# Side-chain choices in an antibody Fv against GrdX

The target was the GrdX protein from Syntrophomonadaceae: MYQDEVLIITNNPMVKNIDKYEICWVEGKVEDVYYQTLNWIAAGHKLLSHPLAGSIKPNQNPYRSIVVSKKQGLPDEGDLKIINYALEKVEAMVAEPTRPDLKVDYAEDFQLVDKELLLSALDSLLER

The starting binder was an antibody Fv with heavy and light variable domains: VH: QVQLVQSGAEVKKPGSSVKVSCKASGYTFTDYNISWVRQAPGQGLEYLGYINPLLLTANYNEKFKGRVTITADKSTSTAYMELSSLRSEDTAVYYCARVTPFSSYRYGVDVWGQGTMVTVSS VL: DVVMTQSPLSLPVTLGQPASISCRSSQSLEIADIFIFLNWFQQRPGQSPRRLIYKASNRDSGVPDRFSGSGSGTDFTLKISRVEAEDVGVYYCMQSLLQPHTFGQGTKLEIK

A model of the two together, with the target as the first chain:
């Protein structure tokens, strides 16, 4: 895969500012990133990174970045199963009694963790 | 509030072209596809195609591919549908719509423009 | 193209009574036994269409719970448990799995 063949769906401000990628910006909570990703996959884009990689619990990191293809075809059964599983996990976790939101001081740390996991996934995915 | 506002009614002669605009507001324009659907008087709904406004890629109903062009302008949050070589059977109300394949409580409400009547007559 | 066939095309209903509309597709709209690319739209007189149901059975936000969708594969049903005056209009099924997306012919619901 080449850099110009991928798109990133994210609510992470640190990822939004990466100029070399097309960004689908999600202004919202972590679950909104998964809902937006479902809509892209249902429209026939390929899922290129695992939606639960690095953090399985959305209440532990409020930021998420997911890579999809720009190219579109028939919706992929495997990708739909993966994103549906992730959505089930996310919805179960956000339905639990909420902890107080993470302190503002930790927001940038969580953004950096998500960004680093994204960059690692892209490094593995993309041709040089 | 999420809104799609279309350009006004048009009366056209056969053989000419029409371009209908669809201005989006209240949401991030590039996050959702815009579809175009028409409805002839007293008839059902007919799909023309859609555009992905982030990627500027369009998909067309093959029935209309030679005559329909769907575009978008990110800077004005506006989608366009142009239909050429007009015939009397193209007389219809033309709708733009933001419709997602699946919805959630937060992203699942479809939004339709008010419709644009295009009348093709001599 | 996927052909969507609705039945009946005209549906007079007594106020307060149930209504049922059938939609059949020329090929399966289901992927992975759980993803169904079937939608239902309502168009009231003089208005733009509005989606009622996505994924065959999921109500869109703000849709009253008297509307329900069911079905799988190629056979789908929209039901209204108790028809109200505001339900007058035309109902369309639509498939969104294959391009071009296609609509059924529409079912005109009227109060008799």
């Amino acid at each position: 895969m080449y850099q110009d063949e991928v798109l990133i769906i994210t609510n992470n401000p640190m990822v939004k500012n990466i100029d070399k990628y097309e960004i689908c910006w999600v202004e919202g909570k972590v679950e909104d990133v998964y809902y937006q990703t479902l809509n892209w996959i249902a429209a026939g884009h390929k899922l290129l990174s695992h939606p639960l990689a690095g953090s399985i619990k959305p209440n532990q990191n409020p930021y998420r970045s997911i890579v999809v293809s720009k190219k579109q075809g028939l919706p992929d059964e495997g990708d739909l199963k993966i994103i549906n599983y992730a959505l089930e996990k996310v919805e179960a976790m956000v339905a639990e009694p909420t902890r107080p939101d993470l302190k503002v001081d930790y927001a940038e740390d969580f953004q950096l963790v998500d960004k680093e996991l994204l960059l690692s996934a892209l490094d593995s995915l993309l041709e040089r | 509030q999420v809104q799609l506002v279309q350009s006004g009614a048009e009366v056209k002669k056969p053989g000419s072209s029409v371009k209908v605009s669809c201005k989006a507001s209240g949401y991030t324009f590039t996050d959702y596809n815009i579809s175009w659907v028409r409805q002839a008087p007293g008839q059902g709904l007919e799909y023309l195609g859609y555009i992905n406004p982030l990627l500027l890629t369009a998909n067309y109903n093959e029935k209309f591919k030679g005559r329909v062009t769907i575009t978008a302008d990110k800077s004005t949050s506006t989608a366009y549908m142009e239909l050429s070589s007009l015939r009397s059977e193209d007389t219809a109300v033309y709708y733009c719509a933001r419709v997602t394949p699946f919805s959630s409580y937060r992203y699942g409400v479809d939004v339709w423009g008010q419709g644009t009547m295009v009348t093709v007559s001599s | 193209d996927v052909v969507m066939t609705q039945s009946p095309l005209s549906l007079p209903v007594t106020l307060g009574q149930p209504a049922s509309i059938s939609c059949r597709s020329s090929q399966s709209l289901e992927i992975a036994d759980i993803f169904i690319f079937l939608n239902w739209f309502q168009q009231r007189p003089g208005q733009s269409p509005r989606r009622l149901i996505y994924k065959a059975s999921n109500r869109d936000s703000g849709v009253p719970d008297r509307f329900s969708g069911s079905g799988s594969g190629t056979d789908f049903t929209l039901k209204i448990s108790r028809v109200e005056a505001e339900d007058v209009g035309v109902y369309y099924c639509m498939q969104s799995l294959l391009q071009p997306h296609t609509f059924g012919q529409g079912t005109k619901l009227e109060i008799k």

Residues are numbered sequentially along each chain, and binder residues are labelled heavy or light. All structures were computer models, and every effect on binding was predicted from them rather than measured.

The site comprised two helical stretches of the target and the neighboring strands and loops. Heavy CDR-H3 lay along the helix carrying target Asp32, Asn39 and Ala42, while CDR-H1 reached target Gln36. CDR-H2 placed heavy Leu54 and Leu55 against target Trp40. The light chain covered the loop at target Leu74 and Pro75 and the helix beyond it.

Each design carried one mutation and was compared with the incumbent, the best design up to that point.

## CDR-L3 and the target loop

Against the starting incumbent, light L97F was predicted to make a far poorer binder. Light Leu97 had rested against target Leu74 and Pro75. With phenylalanine there, the complex could not be modelled reliably, so its contacts were unknown. A rigid aromatic ring may have been too large for a space that accommodated leucine. Leucine was retained.

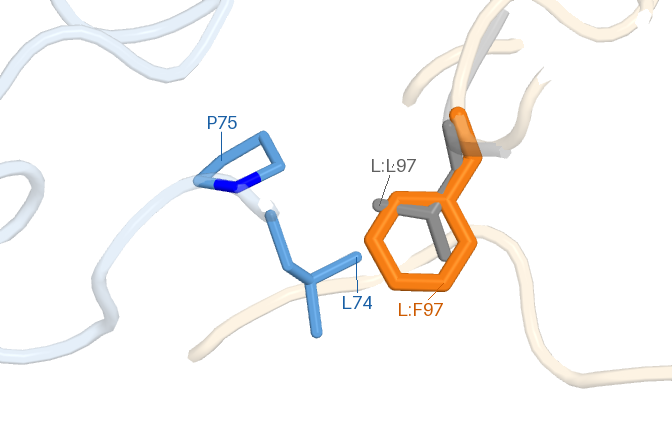
Light L97F is overlaid on the earlier design's pose beside target Leu74 and Pro75, with the old side chain gray, the new one orange and target residues blue. Dashes in these pictures mark polar contacts in a single prediction; only those that persist from model to model count as bonds in the text.

## CDR-H1 between strand and helix

Heavy D31N was classed as affinity-enhancing in the prediction. Heavy Asp31 had hydrogen-bonded through its backbone to target Gln36. Asparagine kept that bond, packed against the same glutamine and formed a hydrogen bond to the backbone of target Trp25. Nearby, heavy Leu54 gained contact with target Ile23, and heavy Leu55 with target Leu7.

Aspartate and asparagine are similar in shape, but the amide is neutral and can donate hydrogen bonds as well as accept them. That probably suited a position close to the target's backbone. The mutation was carried forward.

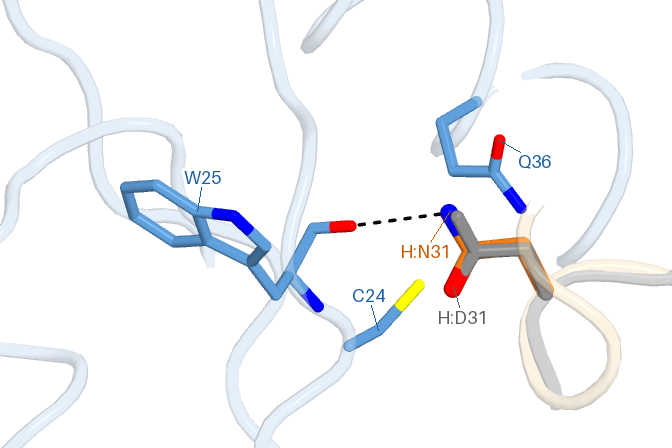
Heavy D31N is shown with target Cys24, Trp25 and Gln36.

## CDR-H3 along the helix

Heavy P101Y was computed to stabilize the complex with the target. Heavy Pro101 had packed against target Ala42. Tyrosine extended that contact to target Ala43, and its backbone formed a hydrogen bond to target Asn39.

Proline lacks a backbone amide hydrogen and restricts the shape of a loop, so replacing it may have made the new bond possible. The small alanines also offered a plausible resting place for a ring, and either effect could have contributed. The design carrying heavy D31N+P101Y became the incumbent.

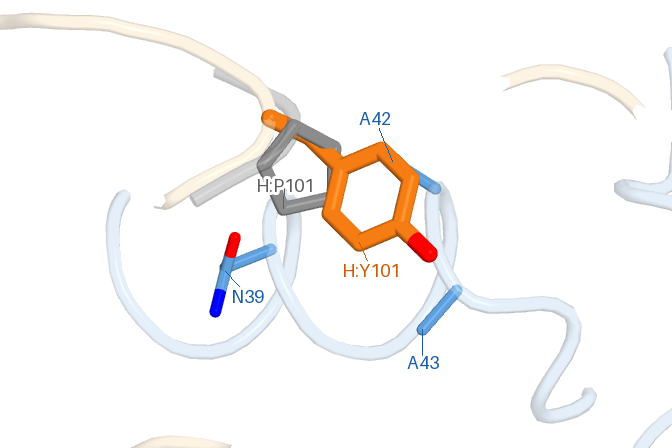
Heavy P101Y is shown with target Asn39, Ala42 and Ala43.

Versus this incumbent, the heavy S104M design was expected to bind about equally well. Heavy Ser104 had contacted target Tyr35, and the longer methionine also reached target Gln36 and Asn39. However, heavy Tyr107 lost its own packing against target Tyr35. That loss, or the cost of ordering a flexible side chain, may have offset the added contact. Serine stayed.

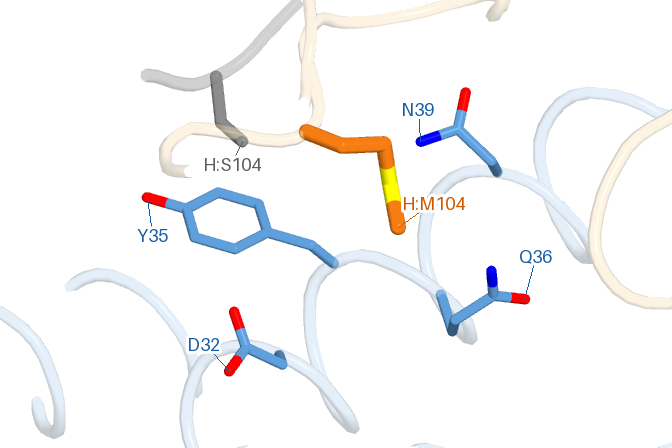
Heavy S104M is shown with target Asp32, Tyr35, Gln36 and Asn39.

Heavy S104P against the incumbent was a predicted tie. Proline gave up the serine's contact with target Tyr35 and found no consistent partner, and it was not adopted. Since neither extending nor removing contact mattered much, heavy position 104 appeared to contribute little.

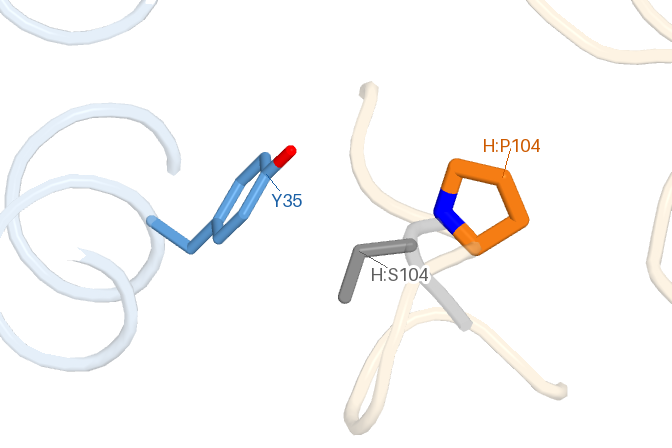
Heavy S104P is shown with target Tyr35.

Heavy Y107H was predicted to leave binding essentially unchanged. Histidine preserved the tyrosine's packing against target Tyr35, and it also packed against and hydrogen-bonded to target Asp32. A new hydrogen bond often merely replaces bonds to water, which could explain the lack of benefit. The incumbent kept tyrosine.

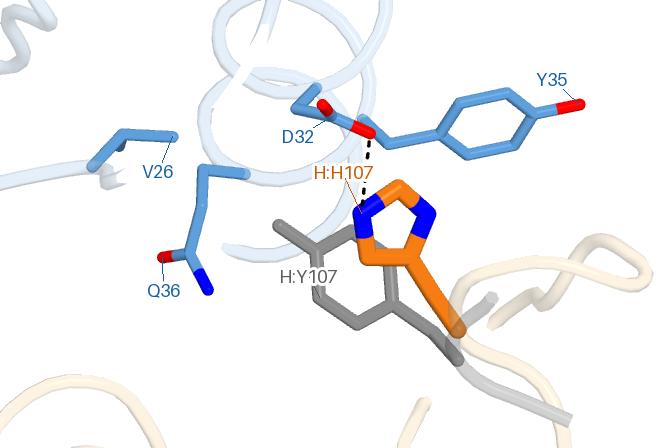
Heavy Y107H is shown with target Val26, Asp32, Tyr35 and Gln36.

The prediction for heavy R106F was affinity-neutral. Heavy Arg106 had packed against target Asp32 and formed a salt bridge with it, whereas phenylalanine only grazed that residue. The charge pair apparently added little, perhaps because its attraction was balanced by the cost of removing water from the charges. Arginine remained.

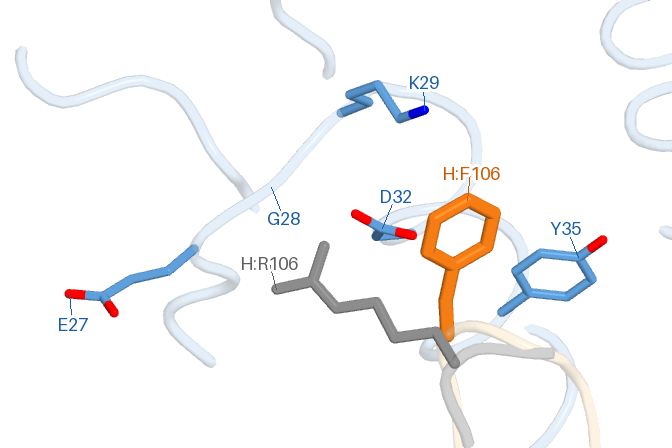
Heavy R106F is shown with target Glu27, Gly28, Lys29, Asp32 and Tyr35.

## The strands and their adjoining loop

In the model, heavy T28V left the complex about as stable as before. Heavy Thr28, in CDR-H1, had made only glancing contact with target Trp25, and valine brushed target Trp25 and Glu27. Exchanging a hydroxyl for a methyl group probably mattered little at the rim of the site. The mutation was set aside.

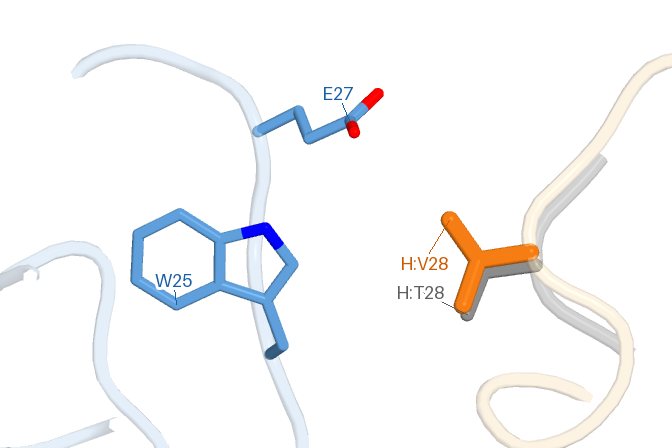
Heavy T28V is shown with target Trp25 and Glu27.

Versus the incumbent, the heavy L54W design was expected to be the weaker binder. Heavy Leu54 had nestled among target Ile23, Cys24 and Trp40, linking strand and helix. Tryptophan kept the strand contacts and reached target Leu7, but lost target Trp40. Heavy Asn52 also lost contact with target Trp40, and heavy Leu55 with target Leu7.

The bulky indole seemed to disturb the fit of CDR-H2 as a whole. A salt bridge gained between heavy Arg106 and target Glu31 did not rescue the design, and leucine was kept.

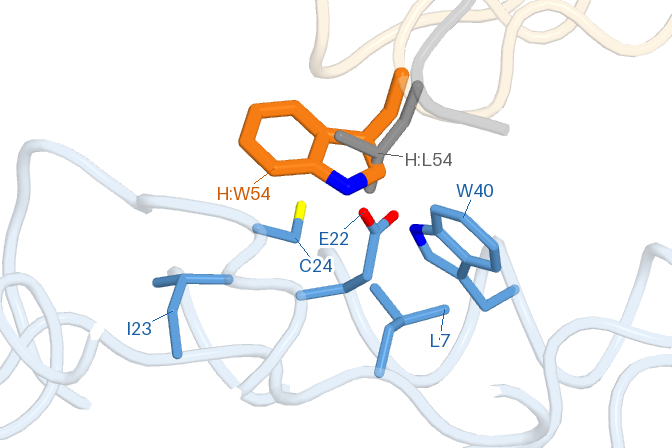
Heavy L54W is shown with target Leu7, Glu22, Ile23, Cys24 and Trp40.

Between heavy R106K and the incumbent, the computed result was a tie. Lysine preserved the positive charge but lost the salt bridge, only skimming target Glu27, Gly28 and Asp32. Together with the phenylalanine design, this suggested that the bridge to target Asp32 was dispensable. With no advantage to lysine, arginine stayed.

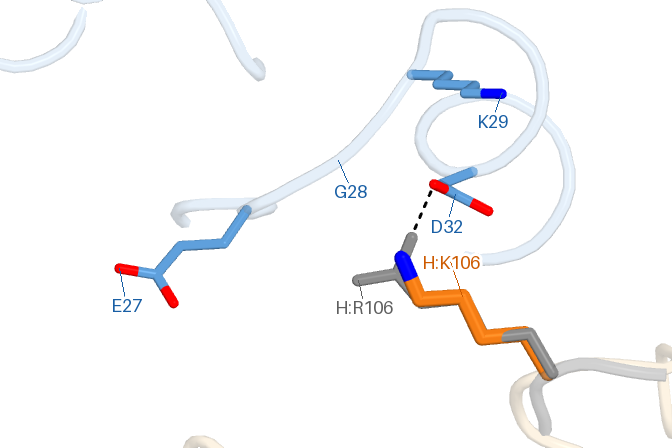
Heavy R106K is shown with target Glu27, Gly28, Lys29 and Asp32.

## CDR-L1 and the second helix

Light A32H was predicted to make a far poorer binder than the incumbent. Alanine and histidine both packed against target Glu77 and Lys81, so the local contacts did not explain the result.

The losses lay elsewhere: heavy Asn31 no longer packed against target Cys24, heavy Leu54 against target Ile23, or heavy Arg106 against target Asp32. The larger side chain might have shifted how the whole Fv sat on the target, although that explanation was tentative. Alanine was retained.

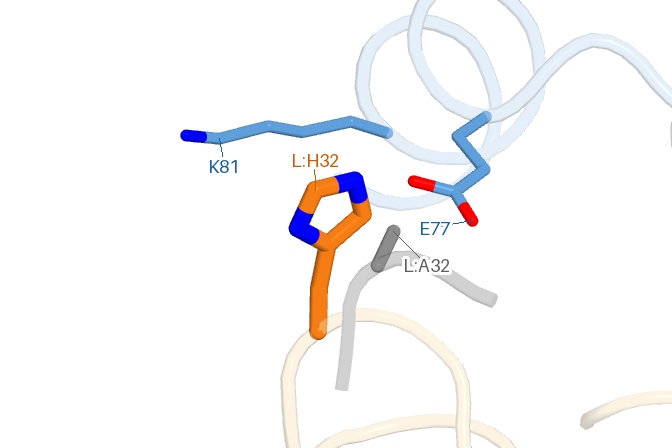
Light A32H is shown with target Glu77 and Lys81.

## The heavy loops around target Gln36, Asn39 and Trp40

Heavy N31F was classed as affinity-reducing in the prediction. Phenylalanine kept the packing and backbone hydrogen bond to target Gln36 and reached target Val26. It lost the asparagine's contact with target Cys24 and its bond to the backbone of target Trp25. Heavy Leu54 exchanged target Ile23 for Leu7, and heavy Asn52 lost target Trp40, while heavy Arg106 gained a salt bridge to target Glu31.

Both aspartate and phenylalanine thus ranked below asparagine, and neither bonded to target Trp25. The position appeared to favor a compact, neutral hydrogen-bonding group, and asparagine stayed.

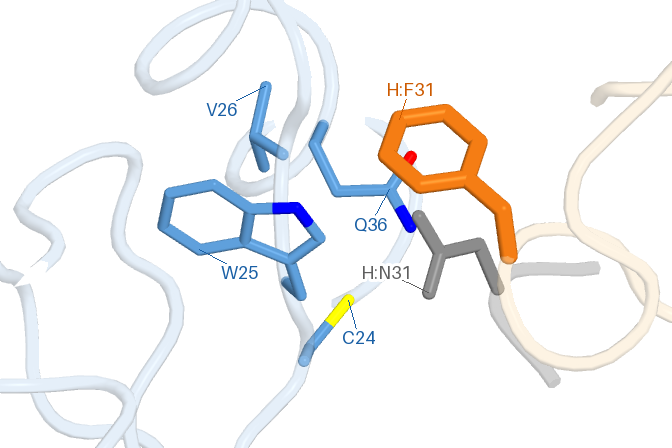
Heavy N31F is shown with target Cys24, Trp25, Val26 and Gln36.

Heavy T100Y was computed to leave the stability of the complex about the same. In the incumbent, heavy Thr100 made only marginal contact with target Asn39, and tyrosine did no more despite its size. The ring apparently found no useful surface, and the mutation was not carried forward.

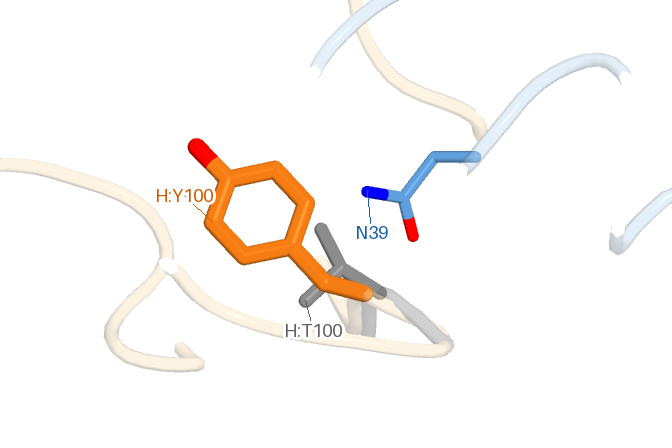
Heavy T100Y is shown with target Asn39.

The heavy L55I design was expected to bind about as well as the incumbent. Heavy Leu55 had contacted target Leu7, Trp40 and Lys70, whereas isoleucine, which branches closer to the backbone, kept only the lysine contact. The reduced packing did not account for the tie, but this position seemed to tolerate a change of shape at constant size. Leucine remained.

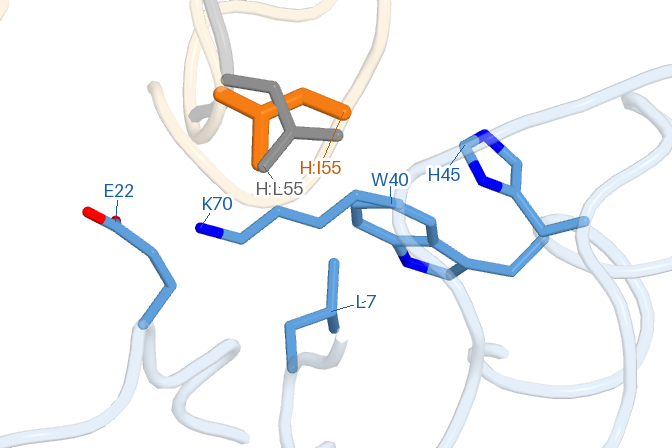
Heavy L55I is shown with target Leu7, Glu22, Trp40, His45 and Lys70.

## The whole interface

The best design carried heavy D31N+P101Y and was predicted to bind far better than the start, with a confidently modelled interface.

Its sequence was: VH: QVQLVQSGAEVKKPGSSVKVSCKASGYTFTNYNISWVRQAPGQGLEYLGYINPLLLTANYNEKFKGRVTITADKSTSTAYMELSSLRSEDTAVYYCARVTYFSSYRYGVDVWGQGTMVTVSS VL: DVVMTQSPLSLPVTLGQPASISCRSSQSLEIADIFIFLNWFQQRPGQSPRRLIYKASNRDSGVPDRFSGSGSGTDFTLKISRVEAEDVGVYYCMQSLLQPHTFGQGTKLEIK

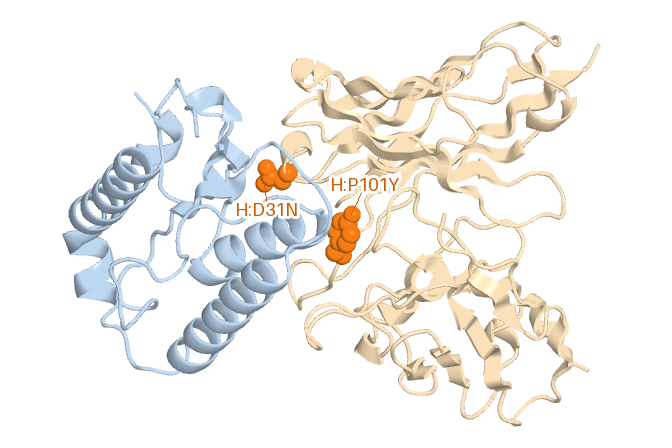
The final complex is shown with the target pale blue, the binder pale orange and the side chains of heavy D31N+P101Y as orange spheres.

The predictions favored a neutral amide at heavy position 31, within reach of the backbone of target Trp25. At heavy position 101 they favored tyrosine, which packed on target Ala42 and Ala43 while its backbone bonded to target Asn39. They also preferred leucine at heavy 54 beside target Trp40, leucine at light 97 beside target Pro75, and a small alanine at light 32 against target Glu77 and Lys81. Heavy Tyr50 and Phe102 and light Ile31, Phe35 and Phe37 supplied further contacts but were never varied.

Heavy positions 28, 55, 100, 104, 106 and 107 tolerated the substitutions tried without predicted benefit. The changes to avoid, according to the models, were larger aromatic side chains at heavy 31 and 54 and, above all, at light 32 and 97.